Substitutions in an antibody Fv directed at an OmpA-like domain

The target is a bacterial OmpA-like domain-containing protein: MKSSSSKVRIEGHCDERGTREYNLALGEKRANAVSELLQVNGVSSNSITTVSYGEEKPVAYGSNESSWSKNRRAVVKVL

The starting Fv, with VH and VL each numbered sequentially: VH: QVQLKESGPGLVAPSQSLSITCTVSGFSLTKAFVNWVRQPPGKGLEWLGMITPKGTPVYNSALKSRLSISKDNSKSQVFLKMNSLHTDDTARYYCARSLTFYFDYWGQGTTLTVSS VL: DIQMTQSPASLSASVGETVTITCRASGNVDGYLAWYQQKQGKSPQLLVYYANRLADGVPSRFSGSGSGTQYSLKINSLQPEDFGSYYCQHDSSFPATFGGGTKLEIK

Predicted structure:
Amino acid sequence: MKSSSSKVRIEGHCDERGTREYNLALGEKRANAVSELLQVNGVSSNSITTVSYGEEKPVAYGSNESSWSKNRRAVVKVL
Amino acid sequence: QVQLKESGPGLVAPSQSLSITCTVSGFSLTKAFVNWVRQPPGKGLEWLGMITPKGTPVYNSALKSRLSISKDNSKSQVFLKMNSLHTDDTARYYCARSLTFYFDYWGQGTTLTVSS
Amino acid sequence: DIQMTQSPASLSASVGETVTITCRASGNVDGYLAWYQQKQGKSPQLLVYYANRLADGVPSRFSGSGSGTQYSLKINSLQPEDFGSYYCQHDSSFPATFGGGTKLEIK
């Protein structure tokens, strides 16, 4: 756990399936799920910022589960 | 105390439109998703769609052409509208909250009967 | 769309028995799987989320397990209040979908 002076940014991401708007919502849900886990482990909600990029920042390309699973992610950054 | 409560017309004729209101309390619609789910008599659950904290609706594609979901944050109300009703739309309609990937609170549901 | 295949569709069991209900997803749901209990005439209530976490107030005789495409709900030492219908659900991608349900009846 980081001290109360540390800030955490959680970035939610999705694969390309579905609409852009739906994927913004899925990314938000992923970021919220990680935020929930961090708070259970003692991180203050005031130290956490969530953002969703939806499908806009892929790390893998291809219309298959191998590529899609890599894009369905949340990235935690300590600021 | 988180609560959701659906209210609707009860009985509607085929080809008419449905309007159901979900009134929420104990949380802000700007911080939660609200989902619509229906259950025909004696059958399972079907997700209809949701509205995001920012007010963007997302629909089940099988029903998208007939559905409209909107909300009024200041009244703590979410609205489901469905056009061109047919008898297969007879069901109990629920609203349910989600913050992440599960529905933590459900309304009691309201029954819609579509009958001539 | 990810389809959820739930089995069995109905199950008859006695108080004190242990039962298992299974749910198979047609694609990976990444553990974002929930189980709901629905008693006759009532709304669904959350039992398990994220495959294996119990919701507040749910007795420890309930447990969820699984990953990827295979998930189970286990009920140890059935009590009279456990009879009703059970549904699995994923909310990992568009659209959210439910299993077909399992009706658990007293033998």
């Amino acid at each position: 756990m980081k001290s109360s002076s540390s800030k955490v940014r959680i970035e939610g991401h999705c694969d390309e399936r579905g609409t852009r708007e739906y994927n913004l919502a899925l990314g938000e849900k992923r970021a919220n799920a990680v935020s929930e886990l961090l708070q259970v482990n003692g991180v203050s909600s005031n130290s956490i910022t969530t953002v969703s990029y939806g499908e806009e920042k892929p790390v893998a390309y291809g219309s298959n589960e191998s590529s899609w699973s890599k894009n369905r992610r949340a990235v935690v950054k300590v600021l | 105390q988180v609560q959701l409560k659906e209210s609707g017309p009860g009985l509607v004729a085929p080809s008419q439109s449905l309007s159901i209101t979900c009134t929420v309390s104990g949380f802000s619609l700007t911080k939660a998703f609200v989902n619509w789910v229906r259950q025909p008599p004696g059958k399972g659950l079907e997700w209809l769609g949701m509205i995001t904290p920012k007010g963007t609706p997302v629909y089940n594609s099988a029903l998208k052409s007939r559905l409209s979901i909107s909300k009024d944050n200041s009244k703590s109300q979410v609205f489901l509208k469905m056009n061109s009703l047919h008898t297969d739309d007879t069901a109990r309609y629920y609203c349910a909250r989600s913050l992440t990937f599960y529905f933590d609170y459900w309304g009691q549901g309201t029954t819609l009967t579509v009958s001539s | 769309d990810i389809q959820m295949t739930q089995s069995p569709a109905s199950l008859s069991a006695s108080v004190g028995e242990t039962v298992t209900i299974t749910c198979r997803a047609s694609g990976n749901v990444d553990g974002y799987l929930a189980w709901y209990q629905q008693k006759q005439g009532k709304s669904p209530q959350l039992l398990v989320y994220y495959a294996n976490r119990l919701a507040d107030g749910v007795p420890s005789r309930f447990s969820g397990s699984g990953s990827g495409t295979q998930y189970s709900l286990k009920i140890n030492s059935l009590q009279p209040e456990d009879f009703g219908s059970y549904y699995c659900q994923h909310d990992s991608s568009f659209p959210a979908t439910f299993g077909g349900g399992t009706k658990l009846e007293i033998k």

All structures and effects on binding described here are computed predictions, not measurements.

1. The first round tries VH T100K + VL D30E + VL A96S. VH T100 rests against target N32 and A33, VL D30 forms a salt bridge with target R72, and VL A96 has no stable contact. Computed binding goes down, and the starting design stays. The variant cannot be placed reliably on the target, so contacts offer no explanation, although a long lysine may fit poorly where threonine lay against the helix.

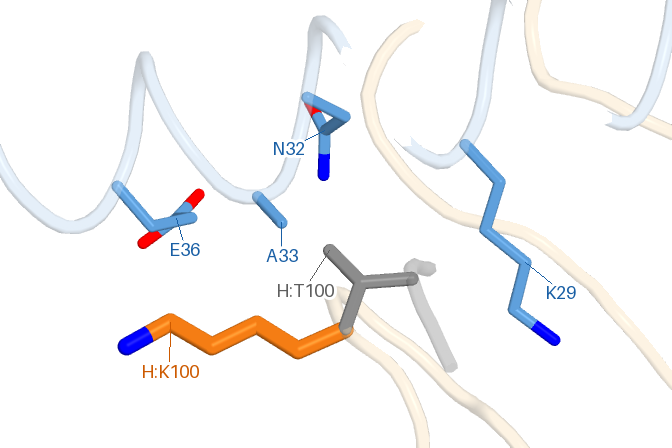
VH T100K near target N32, A33 and E36, with the old side chain gray, the new one orange and target residues blue. Only one of the repeated predictions is pictured each time, with dashes for its possible hydrogen bonds; the text counts only contacts that most of the models share.

2. VL S92N replaces a CDR-L3 serine that hydrogen-bonds to target R30 through its backbone. The variant is expected to be a stronger binder and becomes the best design so far. Asparagine keeps the backbone bond and also engages R30 with its side chain. Its amide oxygen is a good acceptor for arginine, which probably accounts for the gain.

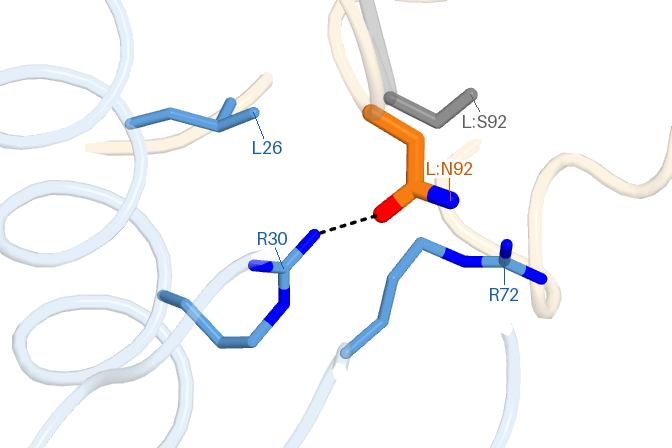
VL S92N with target L26, R30 and R72.

3. In VH L99G + VH T100S + VL Y32F, all the affected residues meet the same helix: the VH L99 backbone bonds to target N32, VH T100 contacts target N32 and A33, and VL Y32 lies against A33. Predicted binding is about the same, and the set is not kept. Those contacts persist, VH S100 adds a hydrogen bond to target E36, and VH P53 meets target E28. Losses elsewhere, including the VL N92 backbone bond to target R30, may offset these gains.

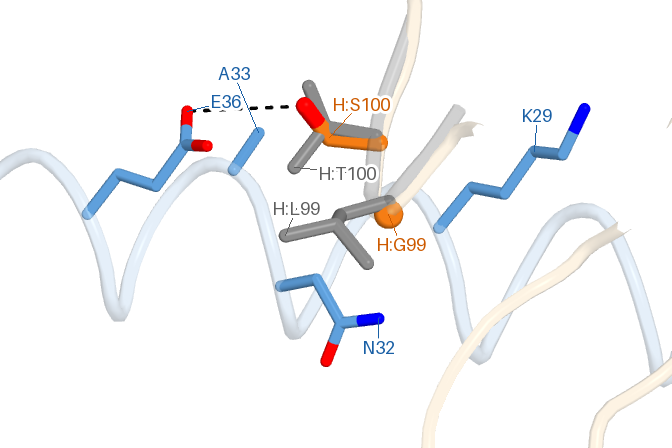
VH T100S + VH L99G beside target N32, A33 and E36.

4. VH V58F enlarges a CDR-H2 residue that sits against target Y22. The substitution is predicted to be advantageous and is carried forward. Phenylalanine spans both target E21 and Y22, and its broader nonpolar surface seems to outweigh the loss of the VH T56 contact with E21 and of the VL S93 backbone bond to Y22.

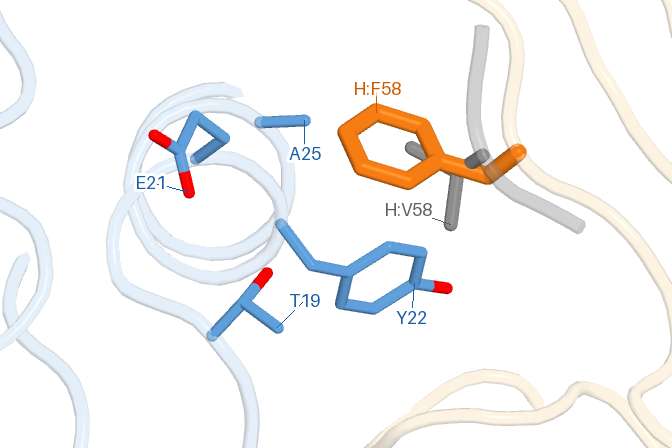
VH V58F with target E21, Y22 and A25.

5. Next comes VH T52V + VL Y49G + VL F94I. VH T52 only grazes target A25, the framework residue VL Y49 brushes target E36, and VL F94 leans on target Y22. The combination is inferior by the score and is dropped. VL I94 still contacts Y22 and bonds to it through the backbone, VH V52 remains marginal, and VL G49 has no lasting contact. Packing is lost between VH Y102 and target E36, VL Y32 and target A33, and VH M50 and target K29. Removing the framework ring may loosen nearby loops, but that change is not tested alone.

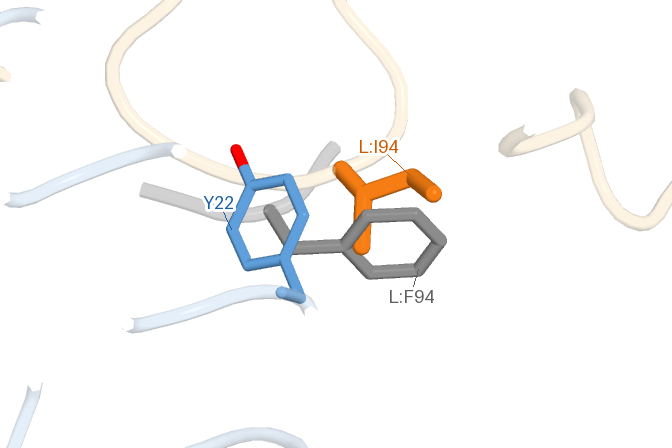
VL F94I beside target Y22.

6. The round combines VH T100S + VH F101L + VL F94E. Beforehand, VH T100 touches target N32 and A33, VH F101 spreads over target L26, K29, R30 and A33, and VL F94 contacts target Y22. Computed binding goes up, making this the best design so far. Serine retains the packing and hydrogen-bonds to target E36, glutamate stays against Y22 while bonding to the target T19 backbone, and leucine contacts only K29. The polar additions may compensate for the reduced packing, but no single substitution can be credited, and T100S was also part of the neutral set in round 3.

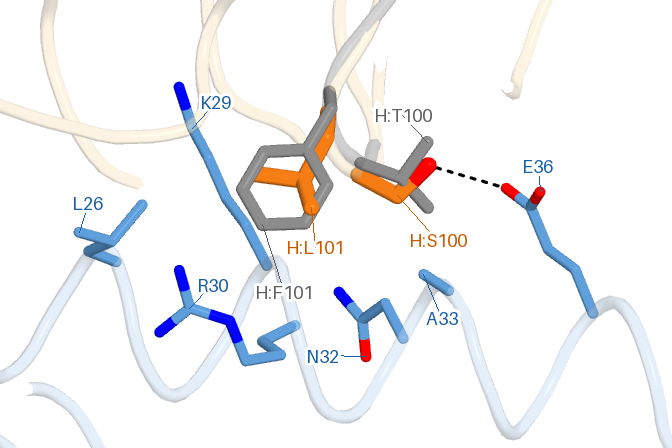
VH T100S + VH F101L with target L26, K29, R30, N32, A33 and E36.

7. VL N92Y puts an aromatic ring in place of the asparagine whose backbone and side chain both bond to target R30. Predicted binding is weaker, so asparagine stays. Tyrosine keeps the backbone bond and lies against target R30 and R72, but the side-chain bond disappears, as does the contact of VL Y32 with target A33. Together with round 2, this suggests that a well-placed acceptor matters more here than bulk.

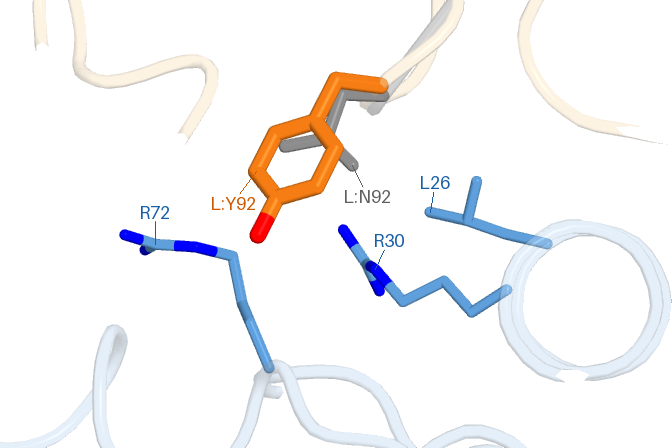
VL N92Y near target L26, R30 and R72.

8. VH S100P alters the CDR-H3 serine that touches target N32 and A33 and bonds to target E36. The variant is expected to be a much weaker binder and is rejected. Proline keeps only the A33 contact, and neighbouring VH L99 loses its backbone bond to N32. Proline has neither a hydroxyl nor a backbone NH, and its ring probably distorts the loop, at a cost that new contacts from VH S98 and L101 do not repay.

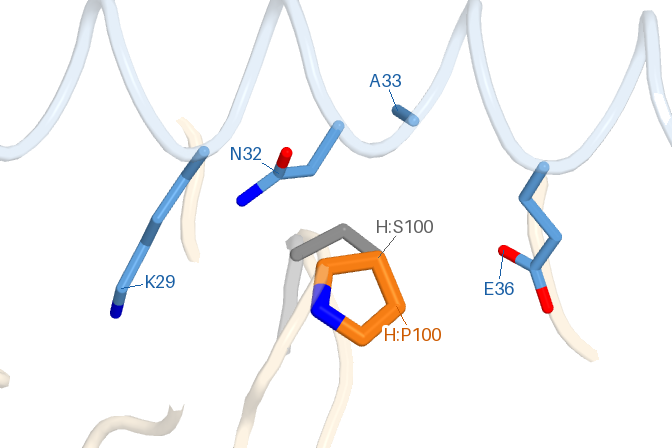
VH S100P with target N32, A33 and E36.

9. VL E94Q removes the charge from a residue that contacts target Y22 and bonds to the target T19 backbone. Computed binding hardly moves, and glutamate is retained. Glutamine preserves the Y22 contact without the T19 bond, while VH T56 regains contact with target E21. Neither the charge nor that bond appears essential.

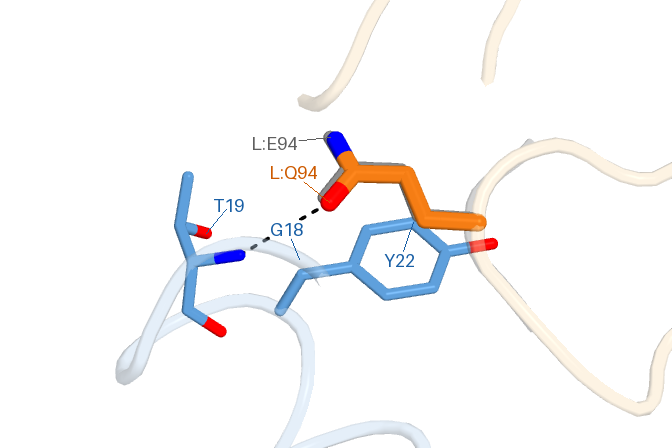
VL E94Q beside target G18, T19 and Y22.

10. VH V34I + VH P57E + VH S98E changes positions with little part in the interface: V34 and P57 make no consistent contact, and S98 only skims target K29. The set is predicted to be tolerated, with no clear gain, and is not adopted. VH I34 and E57 stay out of contact, whereas VH E98 lies along K29 and forms a salt bridge with it, and VH L101 reaches target R30. Since K29 already pairs with VL D91, another carboxylate may only just repay the cost of shedding its water.

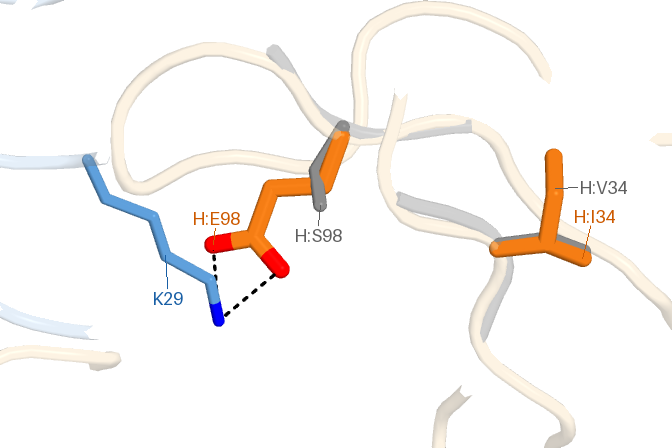
VH S98E + VH V34I with target K29.

11. VH F58N + VL N92S + VL E94Y replaces the ring covering target E21 and Y22, the amide bonded to target R30, and the glutamate that meets target T19 and Y22. The combination is predicted to be damaging and is discarded. VH N58 touches Y22 and bonds to its backbone but leaves E21. VL S92 holds R30 only through its own backbone, and VL Y94 contacts target G18 and Y22 without the T19 bond. Giving up the gains of rounds 2 and 4 is a plausible cause, though the effects cannot be separated.

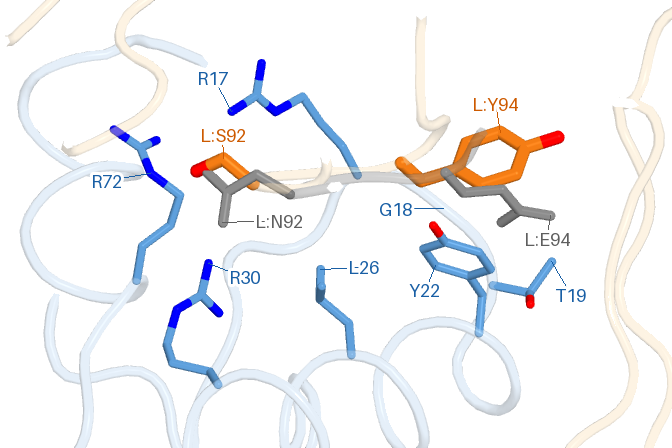
VL E94Y + VL N92S near target G18, T19, Y22 and R30.

12. VH S98D introduces a short acidic side chain where serine makes glancing contact with target K29. The variant is about level by the score, and serine remains. Like glutamate in round 10, aspartate packs against K29 and forms a salt bridge, and VH L101 again meets target R30. An extra ion pair at this lysine seems to bring little, whichever acid supplies it.

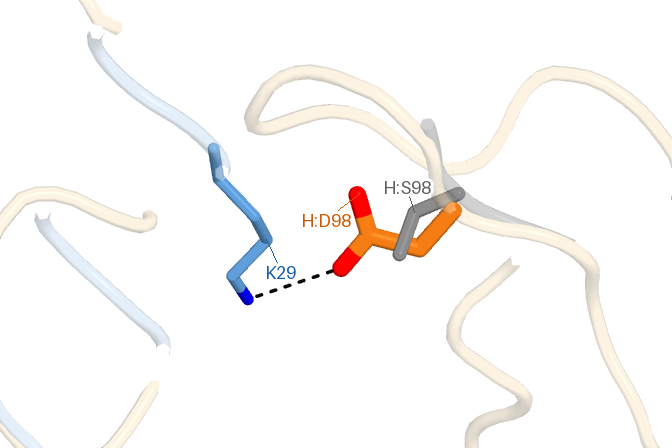
VH S98D beside target K29.

13. VH F33L shrinks the CDR-H1 residue that lies across target A25, E28 and K29. Computed binding goes down, and phenylalanine is kept. Leucine reaches only K29. The flat ring probably suits this surface because it can cover the small alanine and the aliphatic stems of the charged residues a helical turn away.

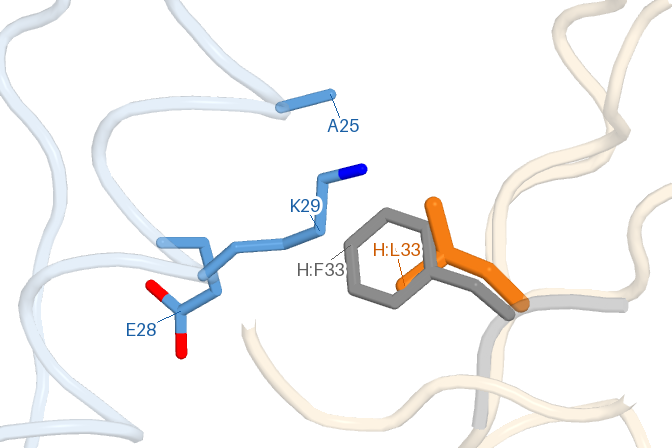
VH F33L with target A25, E28 and K29.

14. VH P53K + VL L54R + VL S93N acts at the margins, where VH P53 brushes target E28, VL L54 has no regular partner, and VL S93 lightly touches target Y22 and L26. Predicted binding is essentially unchanged, and the set is left aside. VH K53 forms a salt bridge with E28, VL N93 hydrogen-bonds to target D15 and R17, and VL R54 remains unengaged. These gains may be cancelled by lost packing of VH F33, M50 and S100 against target E28, K29 and N32, respectively.

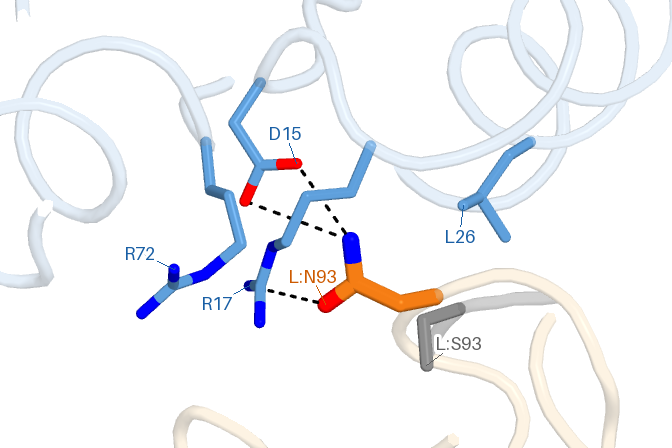
VL S93N near target D15, R17 and L26.

15. VH L99H changes a residue that bonds to target N32 through its backbone. The substitution is predicted to be tolerated but neutral, so leucine stays. Histidine maintains the bond and also rests against N32. Glycine preserved the same bond in round 3, which suggests that this position works mainly through its main chain.

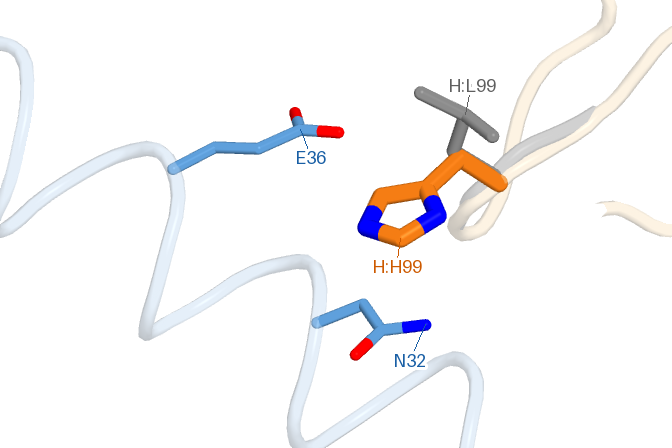
VH L99H with target N32 and E36.

16. VL R53Y exchanges a CDR-L2 arginine that lies against target L37. The variant is expected to bind about equally well and is not taken up. Tyrosine also contacts L37, so either a ring or the aliphatic part of arginine can apparently cover this leucine, with no need for a positive charge.

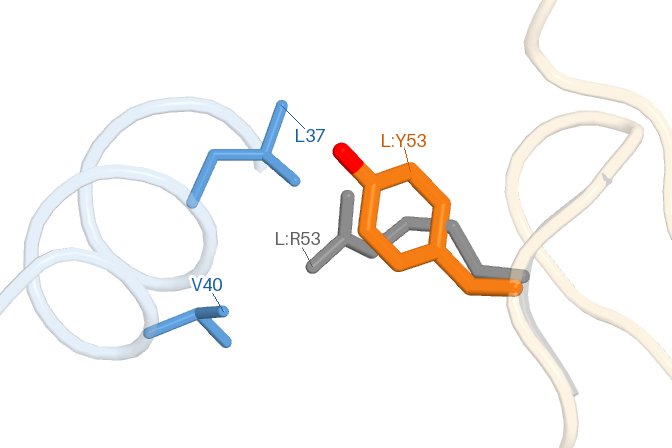
VL R53Y beside target L37 and V40.

The best design overall is that of round 6, which carries VH V58F + VH T100S + VH F101L + VL S92N + VL F94E. Its interface is modelled with confidence, and its predicted binding is far stronger than that of the starting design.

Its sequences are: VH: QVQLKESGPGLVAPSQSLSITCTVSGFSLTKAFVNWVRQPPGKGLEWLGMITPKGTPFYNSALKSRLSISKDNSKSQVFLKMNSLHTDDTARYYCARSLSLYFDYWGQGTTLTVSS VL: DIQMTQSPASLSASVGETVTITCRASGNVDGYLAWYQQKQGKSPQLLVYYANRLADGVPSRFSGSGSGTQYSLKINSLQPEDFGSYYCQHDNSEPATFGGGTKLEIK

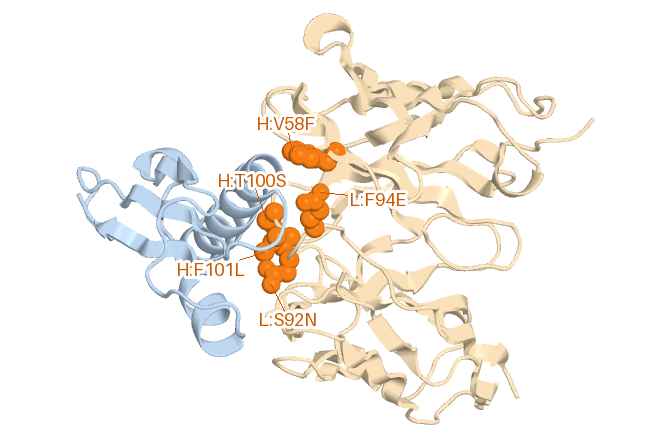
The final complex, with the target pale blue, the binder pale orange and side chains that differ from the start as orange spheres.

The predictions favor a binder that covers the target's helical face with aromatic rings and meets its polar side chains with compact hydrogen-bonding groups. Single substitutions give the clearest support to phenylalanine at VH 33, over target A25, E28 and K29; phenylalanine at VH 58, over target E21 and Y22; and asparagine at VL 92, bonded to target R30. In CDR-H3, they favor a small hydroxyl-bearing residue at VH 100, near target N32, A33 and E36, and a loop shape that preserves the VH 99 backbone bond to N32. Leucine suffices at VH 101, and glutamate or glutamine at VL 94 can cover target Y22.

The modelled interface also pairs VL D91 with target K29, VL D30 with target R72, and VH Y102 and VL Y50 with target E36, although none of these binder residues is varied alone. VH 98, VH 99 and VL 53 accept the alternatives tried, and added salt bridges to target E28 or K29 bring no evident predicted benefit. The predictions argue most strongly against proline at VH 100, and also against trading the VH 33 ring for leucine or the VL 92 amide for serine or tyrosine. Lysine at VH 100 and glycine at VL 49 warrant caution, though each appears only alongside other substitutions.